The starting design was a nanobody (VHH) of 118 residues, modelled against a carrier domain-containing protein. Nothing here was measured: the structures and all effects on binding came from computer prediction.

Target sequence: MSDIESRIADTMLAKLRERDASLGPDDLGRPVADLDLDSLDLVELHQQLEQELQVKGDLRETAGFAFLDEFSTYFVKLASRG

Starting nanobody: EVQLVESGGGLVQAGGSLRLSCAASGSTLSDHSNRWYRQAPGKQRELVASISSLGSTNYVDSVKGRFTISRDNAENTLYLQMNSLKPEDTAVYYCWDRDLLGGAEEYWGQGTQVTVSS

Folding the sequences together gives this model.
Amino acid sequence: MSDIESRIADTMLAKLRERDASLGPDDLGRPVADLDLDSLDLVELHQQLEQELQVKGDLRETAGFAFLDEFSTYFVKLASRG
Amino acid sequence: EVQLVESGGGLVQAGGSLRLSCAASGSTLSDHSNRWYRQAPGKQRELVASISSLGSTNYVDSVKGRFTISRDNAENTLYLQMNSLKPEDTAVYYCWDRDLLGGAEEYWGQGTQVTVSS
């Protein structure tokens, strides 16, 4: 797991654990609908990832994500733009 | 123009297997997020599985352990291997493609029918 991927995973897990402290890394692959996250939670996650990686994304692109690891794919690619 | 063409559907007995294919043109699937969806008669279209540009796979609970999503980058084709099929898996299955950094545009195939008889 790259340093960027690790930082993303930690940020996402911290967000999940705000709702349920028993959740762990294996839960990052679950559908968003199964994790009791609302649209505000996802906007906050997007913004937290932007801050963690010092990048600017587009909320319209991430609003439709069905799995949390799509955030990882999105932000890894965003941080890798030359 | 992006085109996604599903194939491999059909009629199968419960407990059987099918492998669905989605051949893509005008889009390079290896750089994208890809999903399989399904829609049963009278129901809303539901997510089944996803594979990321990095190869990470995810499944909804109802198909975990039975279905496997994969992608052949050399053939630019997405697959869904469906094992231990049940009547409730009966649906039209759709291929989905999106470049996550390419705006909000998503592309859909025409669908392939899967029918599982008891």

Numbering runs sequentially along each chain, with no antibody scheme, and every change is in the binder.

The nanobody sat on a patch of target helix and loop. In CDR1, S33 and R35 met the target's E70, and the D31 backbone hydrogen bonded to target K77. Framework L47 and CDR2's S50 and N58 lay against target F67, while S56 and N58 hydrogen bonded to target D69. In CDR3, R98 and G103 held target E61, and L100 and L101 covered target F65, E70, T73, Y74, K77, L78 and R81. This design was the first parent sequence.

## Mutant 1: S56N and R98Y

In CDR2, S56 hydrogen bonded to target D69, and in CDR3, R98 lay against target E61 and bonded to its backbone. With S56N and R98Y applied, predicted binding went down. No reliable pose emerged. Losing a positive charge beside a glutamate was a plausible cause, though either change could have contributed.

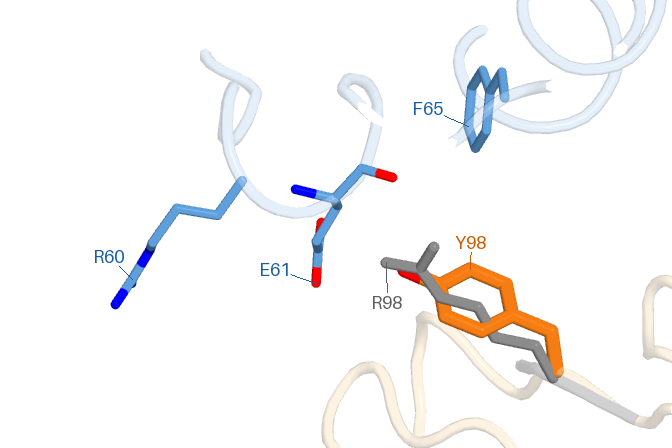
R98Y overlaid on the parent's pose near target R60, E61 and F65, with the old side chain gray, the new one orange and target residues blue. Here and below, any dashes link polar atoms that lie close in one sampled model; a bond that most other predictions lack is treated as absent in the text.

## Mutant 2: S53A and S56N

S56N was paired this time with S53A, at a CDR2 serine that only grazed target T73 and K77. The mutant's predicted affinity came out far ahead, and it became the parent sequence.

The pose shifted. A53 rested on target T73, while N56 lay against target G29 and F67 and hydrogen bonded to the G29 backbone. Binder D31 traded its backbone bond to target K77 for a salt bridge, and binder S52 gained contacts with target F67 and D69. Binder R35 lost its salt bridge to target E70, and binder L47 left F67.

Alanine may have suited threonine's methyl group, and asparagine's longer reach may have helped it find the target loop, but the credit could not be divided. The result also made R98Y the likelier problem in mutant 1.

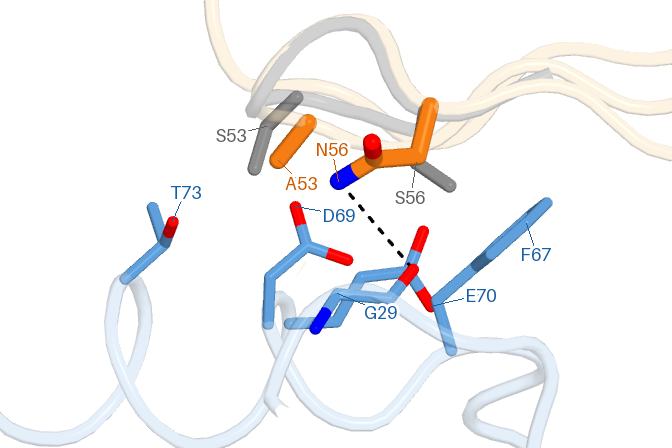
S56N and S53A with target G29, F67, D69, E70 and T73, the old binder overlaid on the new pose.

## Mutant 3: S52Y and L54M

Both sites were in CDR2. S52 sat against target F67 and E70 and hydrogen bonded to D69, which L54 also touched and bonded through its backbone. The pair was expected to weaken the complex greatly, and it could not be placed with confidence. A tyrosine ring may have been too large for the serine's niche.

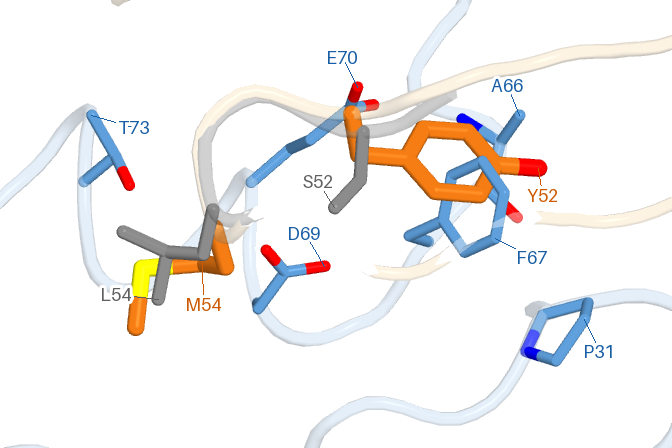
S52Y and L54M overlaid on the parent's pose near target F67, D69 and E70.

## Mutant 4: S33G and S52D

S33 in CDR1 hydrogen bonded to target E70, and S52 to neighboring D69. This mutant was predicted to be a much weaker binder than the parent sequence and had no dependable pose. Glycine removed a hydroxyl donor and aspartate put a negative charge beside two target acids, so both were reasonable suspects.

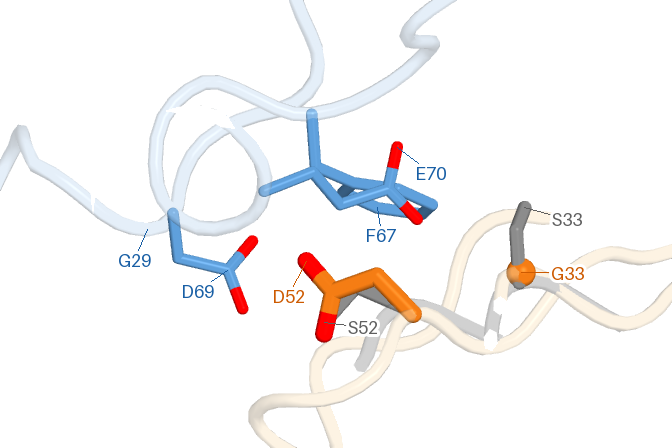
S52D and S33G overlaid on the parent's pose near target F67, D69 and E70.

## Mutant 5: N58E and G103D

N58 in CDR2 lay against target P31 and F67, and G103 in CDR3 bonded to target E61 through its backbone. Together the changes left the modelled complex about as stable as before, and they were not carried forward.

E58 kept both contacts, although it came close to the like charge of target D34, and D103 kept the backbone bond. Elsewhere, binder D99 gained a salt bridge to target K77, binder L101 reached target R81, and the binder's G102 backbone bonded to target E61. These gains may have offset some repulsion.

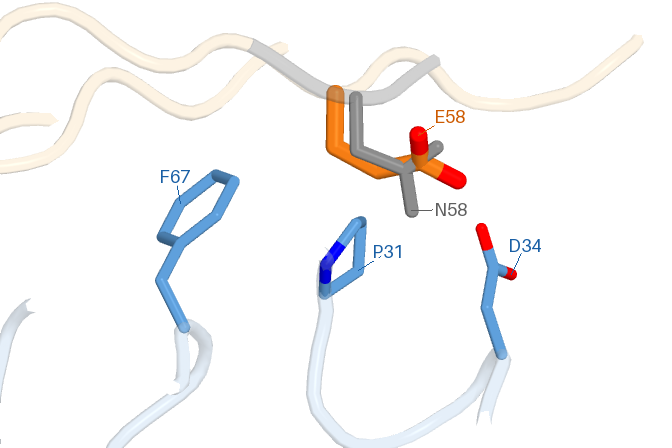
N58E with target P31, D34 and F67.

## Mutant 6: S33T and N56D

S33 supplied a hydrogen bond to target E70, while N56 held target G29 and F67. For this pair, binding was expected to fall sharply.

T33 only brushed E70, and D56 had just a glancing contact with target D69. The pose moved, restoring the starting contacts of binder R35 and L47 but losing the D31 salt bridge and S52's hold on target F67 and D69. Aspartate lacks asparagine's amide donor and may have been repelled by D69, while threonine's extra methyl may have displaced its hydroxyl.

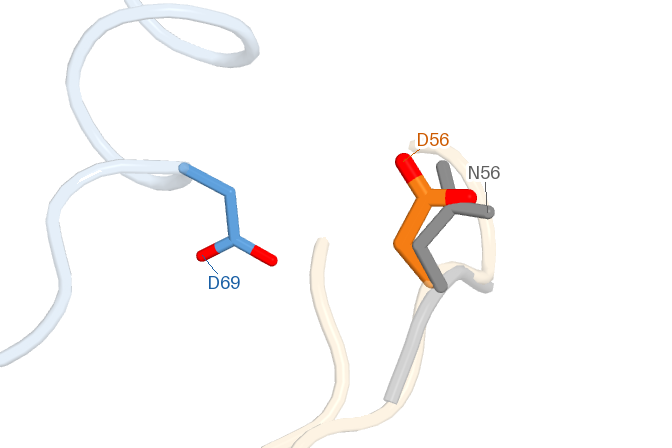
N56D with target D69, the old binder overlaid on the new pose.

## Mutant 7: R35K and L100P

R35 in CDR1 was by now only skimming target G64 and A66, whereas L100 in CDR3 nestled against target F65, E70 and T73. With both changes applied, predicted binding dropped steeply and the pose was unresolved. Proline would shorten a well-used hydrophobic side chain and constrain the loop, though its effect was not isolated.

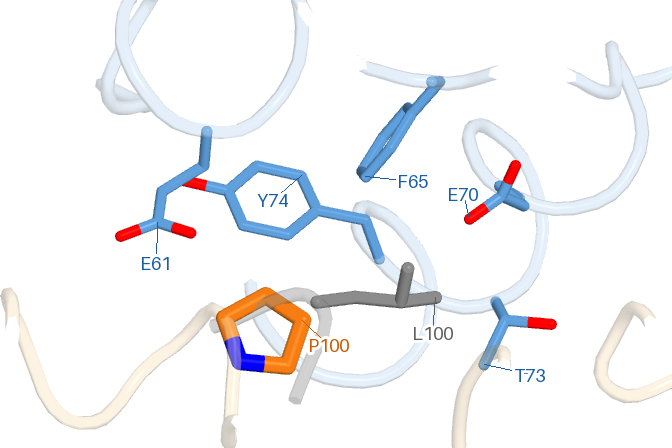
L100P with target E61, F65, E70, T73 and Y74.

## Mutant 8: N58P and G103H

These changes revisited N58, against target P31 and F67, and G103, backbone-bonded to target E61. Predicted affinity came out far behind the parent sequence, with no trustworthy pose. Since mutant 5 tolerated acids at both sites, neither original residue seemed indispensable. Proline may have distorted the strand, or the histidine ring may have fitted poorly.

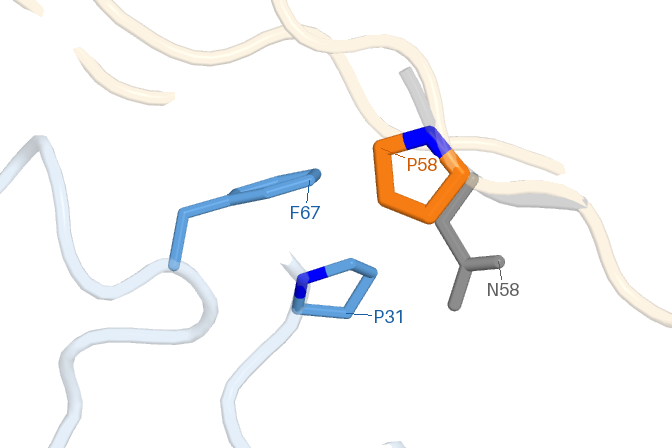
N58P overlaid on the parent's pose near target P31 and F67.

## Mutant 9: S52Q and R98K

S52 touched target F67, D69 and E70, and R98 bonded to the target's E61 backbone. The two changes were expected to weaken the complex substantially.

In a shifted pose, Q52 lay on target E70 and T73 without the D69 bond, and K98 had no consistent partner. Binder N56 also lost its packing on target G29 and F67. Glutamine's length may have pushed CDR2 out of place, and a positive charge alone did not appear to reproduce arginine's contact.

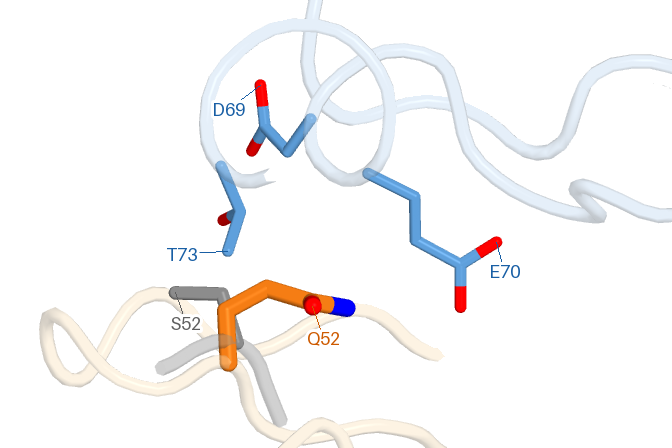
S52Q with target D69, E70 and T73, the old binder overlaid on the new pose.

## Mutant 10: S52A and G102L

S52A removed the hydroxyl that bonded to target D69, and G102L added a side chain where CDR3 lightly touched target E61. The mutant was a far weaker binder in the prediction and lacked a convincing pose. Alanine could hardly have crowded the site, so the missing hydroxyl or the new leucine was the likelier cause.

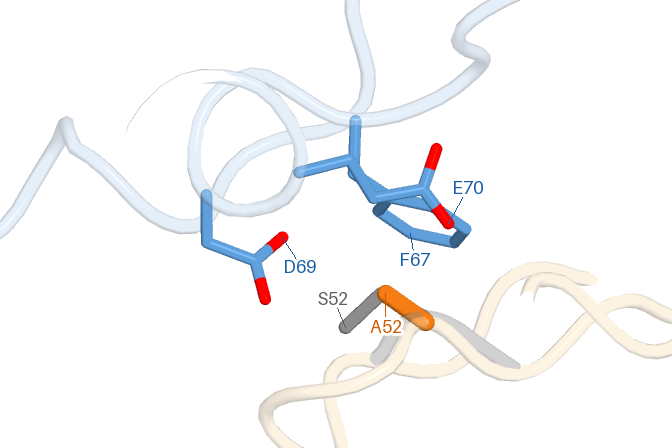
S52A overlaid on the parent's pose near target F67, D69 and E70.

## Mutant 11: A53Y and L101M

A53 rested on target T73, and L101 in CDR3 on target Y74 and K77. The changes strongly destabilized the modelled complex.

Yet Y53 still touched T73, M101 extended its contacts to target L78 and R81, and binder R98 gained a bond to the target's R60 backbone. The contacts did not explain the loss, and touching more of the target was no guarantee of a better prediction.

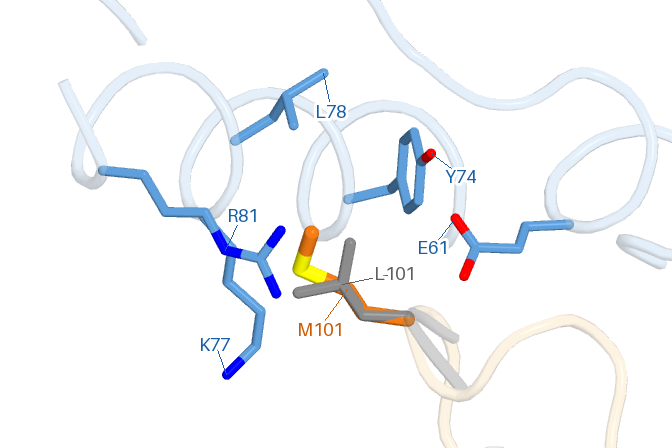
L101M with target E61, Y74, K77, L78 and R81.

## Mutant 12: T57K and R98Q

T57 in CDR2 made only marginal contact with target F67, while R98 bonded to the target's E61 backbone. Binding was expected to fall a long way, and no pose could be trusted. Glutamine can donate hydrogen bonds but lacks arginine's reach and charge, which may have mattered here. T57K could not be ruled out.

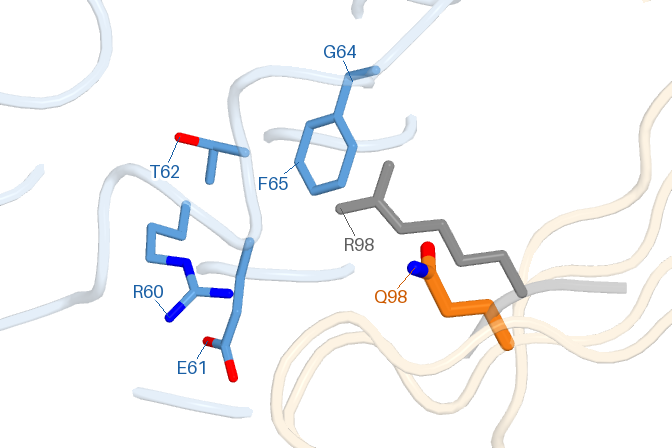
R98Q with target R60, E61, T62, G64 and F65.

## Mutant 13: S33V and L101Y

S33 hydrogen bonded to target E70, and L101 leaned on target Y74 and K77. With these changes, predicted binding went down heavily, leaving the placement uncertain. Valine's side chain cannot bond to E70, and tyrosine may have been awkward against the helix. Glycine, threonine and valine at position 33 had now all accompanied large losses.

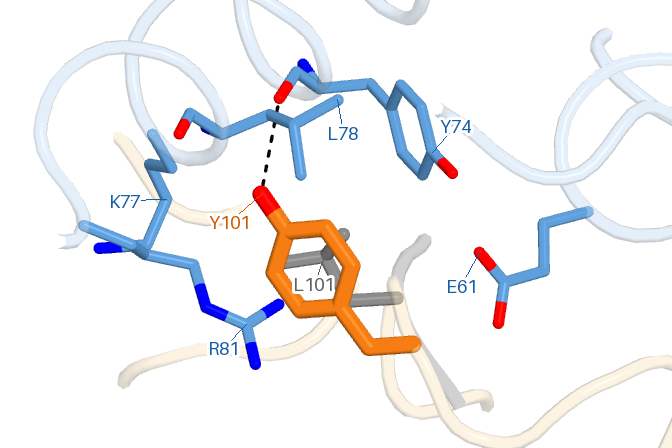
L101Y with target E61, Y74, K77, L78 and R81.

## Mutant 14: D31S and S52N

D31 in CDR1 formed a salt bridge with target K77, and S52 bonded to target D69 beside F67 and E70. Predicted affinity finished far behind the parent sequence, without a settled pose. Serine gave up the charge pairing at position 31, and even a modest amide may have been too large at 52.

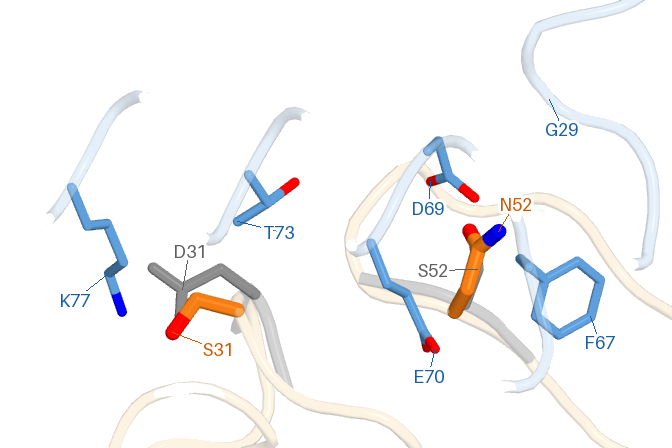
S52N and D31S overlaid on the parent's pose near target F67, D69, E70 and K77.

## Mutant 15: L29F and G102P

L29 in CDR1 had no lasting contact with the target, and G102 in CDR3 only grazed target E61. The pair was expected to strengthen the complex, and this mutant became the parent sequence.

F29 still had no steady target contact, but P102 lay against target Y74 and L78 and made a backbone hydrogen bond to R81. Binder L101 gave up Y74, binder D31 settled against target T73 and K77, and binder R98 formed a salt bridge with target E61.

Proline probably offered a compact nonpolar surface while stiffening the loop. Leucine here had accompanied a loss in mutant 10, so shape may have mattered as well as hydrophobicity. An indirect contribution from F29 remained possible.

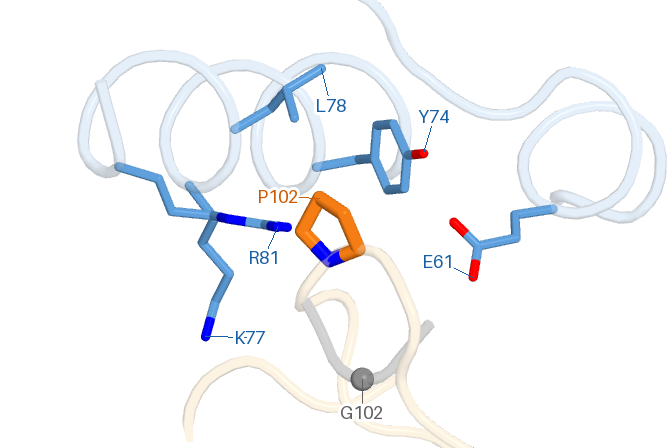
G102P with target E61, Y74, K77, L78 and R81, the old binder overlaid on the new pose.

## Mutant 16: R35K and A53R

In the new parent sequence, R35 hydrogen bonded to the target's G64 backbone, and A53 still sat on target T73. This mutant was predicted to bind much more weakly.

K35 scarcely reached G64. R53 kept contact with T73, but binder D31 lost that residue and binder S52 lost target E70. Lysine may have been too short, and a bulky residue at 53 may have disturbed its neighbors, which would also fit mutant 11.

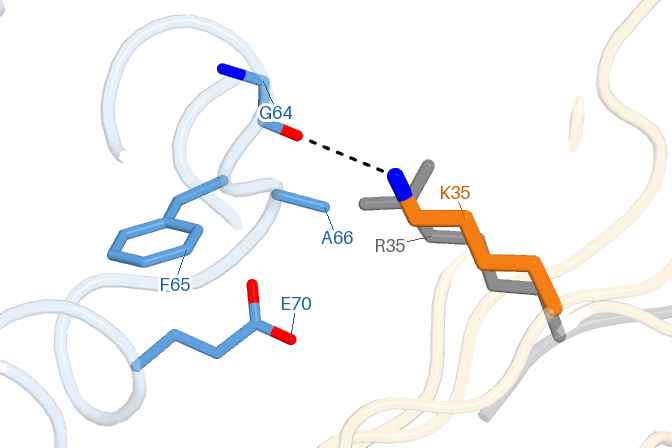
R35K with target G64, F65, A66 and E70.

## Mutant 17: S52D and R98L

S52 held target F67, D69 and E70, and R98 had its salt bridge with target E61. The changes severely destabilized the predicted complex, and no clear pose was found. Both plausibly worked against this acidic surface, one by adding a negative charge and the other by removing a positive one.

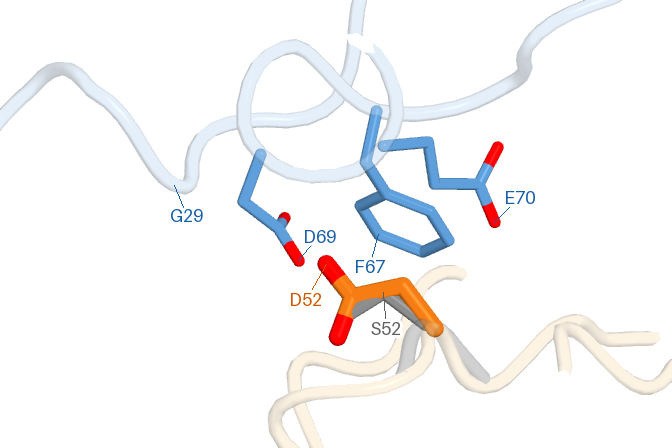
S52D overlaid on the parent's pose near target F67, D69 and E70.

## What the predictions favored

The best design was mutant 15, carrying L29F, S53A, S56N and G102P. It was predicted to bind far better than the starting nanobody, with a confidently modelled interface.

Final sequence: EVQLVESGGGLVQAGGSLRLSCAASGSTFSDHSNRWYRQAPGKQRELVASISALGNTNYVDSVKGRFTISRDNAENTLYLQMNSLKPEDTAVYYCWDRDLLPGAEEYWGQGTQVTVSS

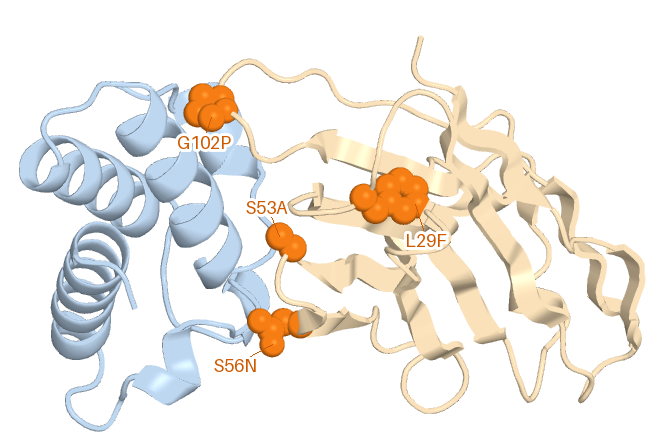
The whole final complex, with the target pale blue, the binder pale orange and side chains that differ from the start as orange spheres.

Every mutant carried two changes, so preferences at single positions are inferences. Around the target's F67, D69 and E70, the predictions favored small, neutral hydrogen bond donors: serine at binder positions 33 and 52, and asparagine at 56, which also reached target G29. Every mutant replacing S33 or S52 fared much worse. Beside target T73, they favored a small alanine at 53.

Charges did best with a matching partner: binder D31 and D99 with target K77, and binder R98 with target E61. Arginine was also preferred at 35, facing the target's G64 backbone. The nonpolar patch of target F65, Y74 and L78 suited L100 and P102 in CDR3, with L101 alongside on target K77. Binder positions 58 and 103 tolerated acids together, without a gain.

The predictions argued against bulk at 52 or 53, acids at 52 or 56, proline at 58 or 100, and replacing either arginine, even with lysine.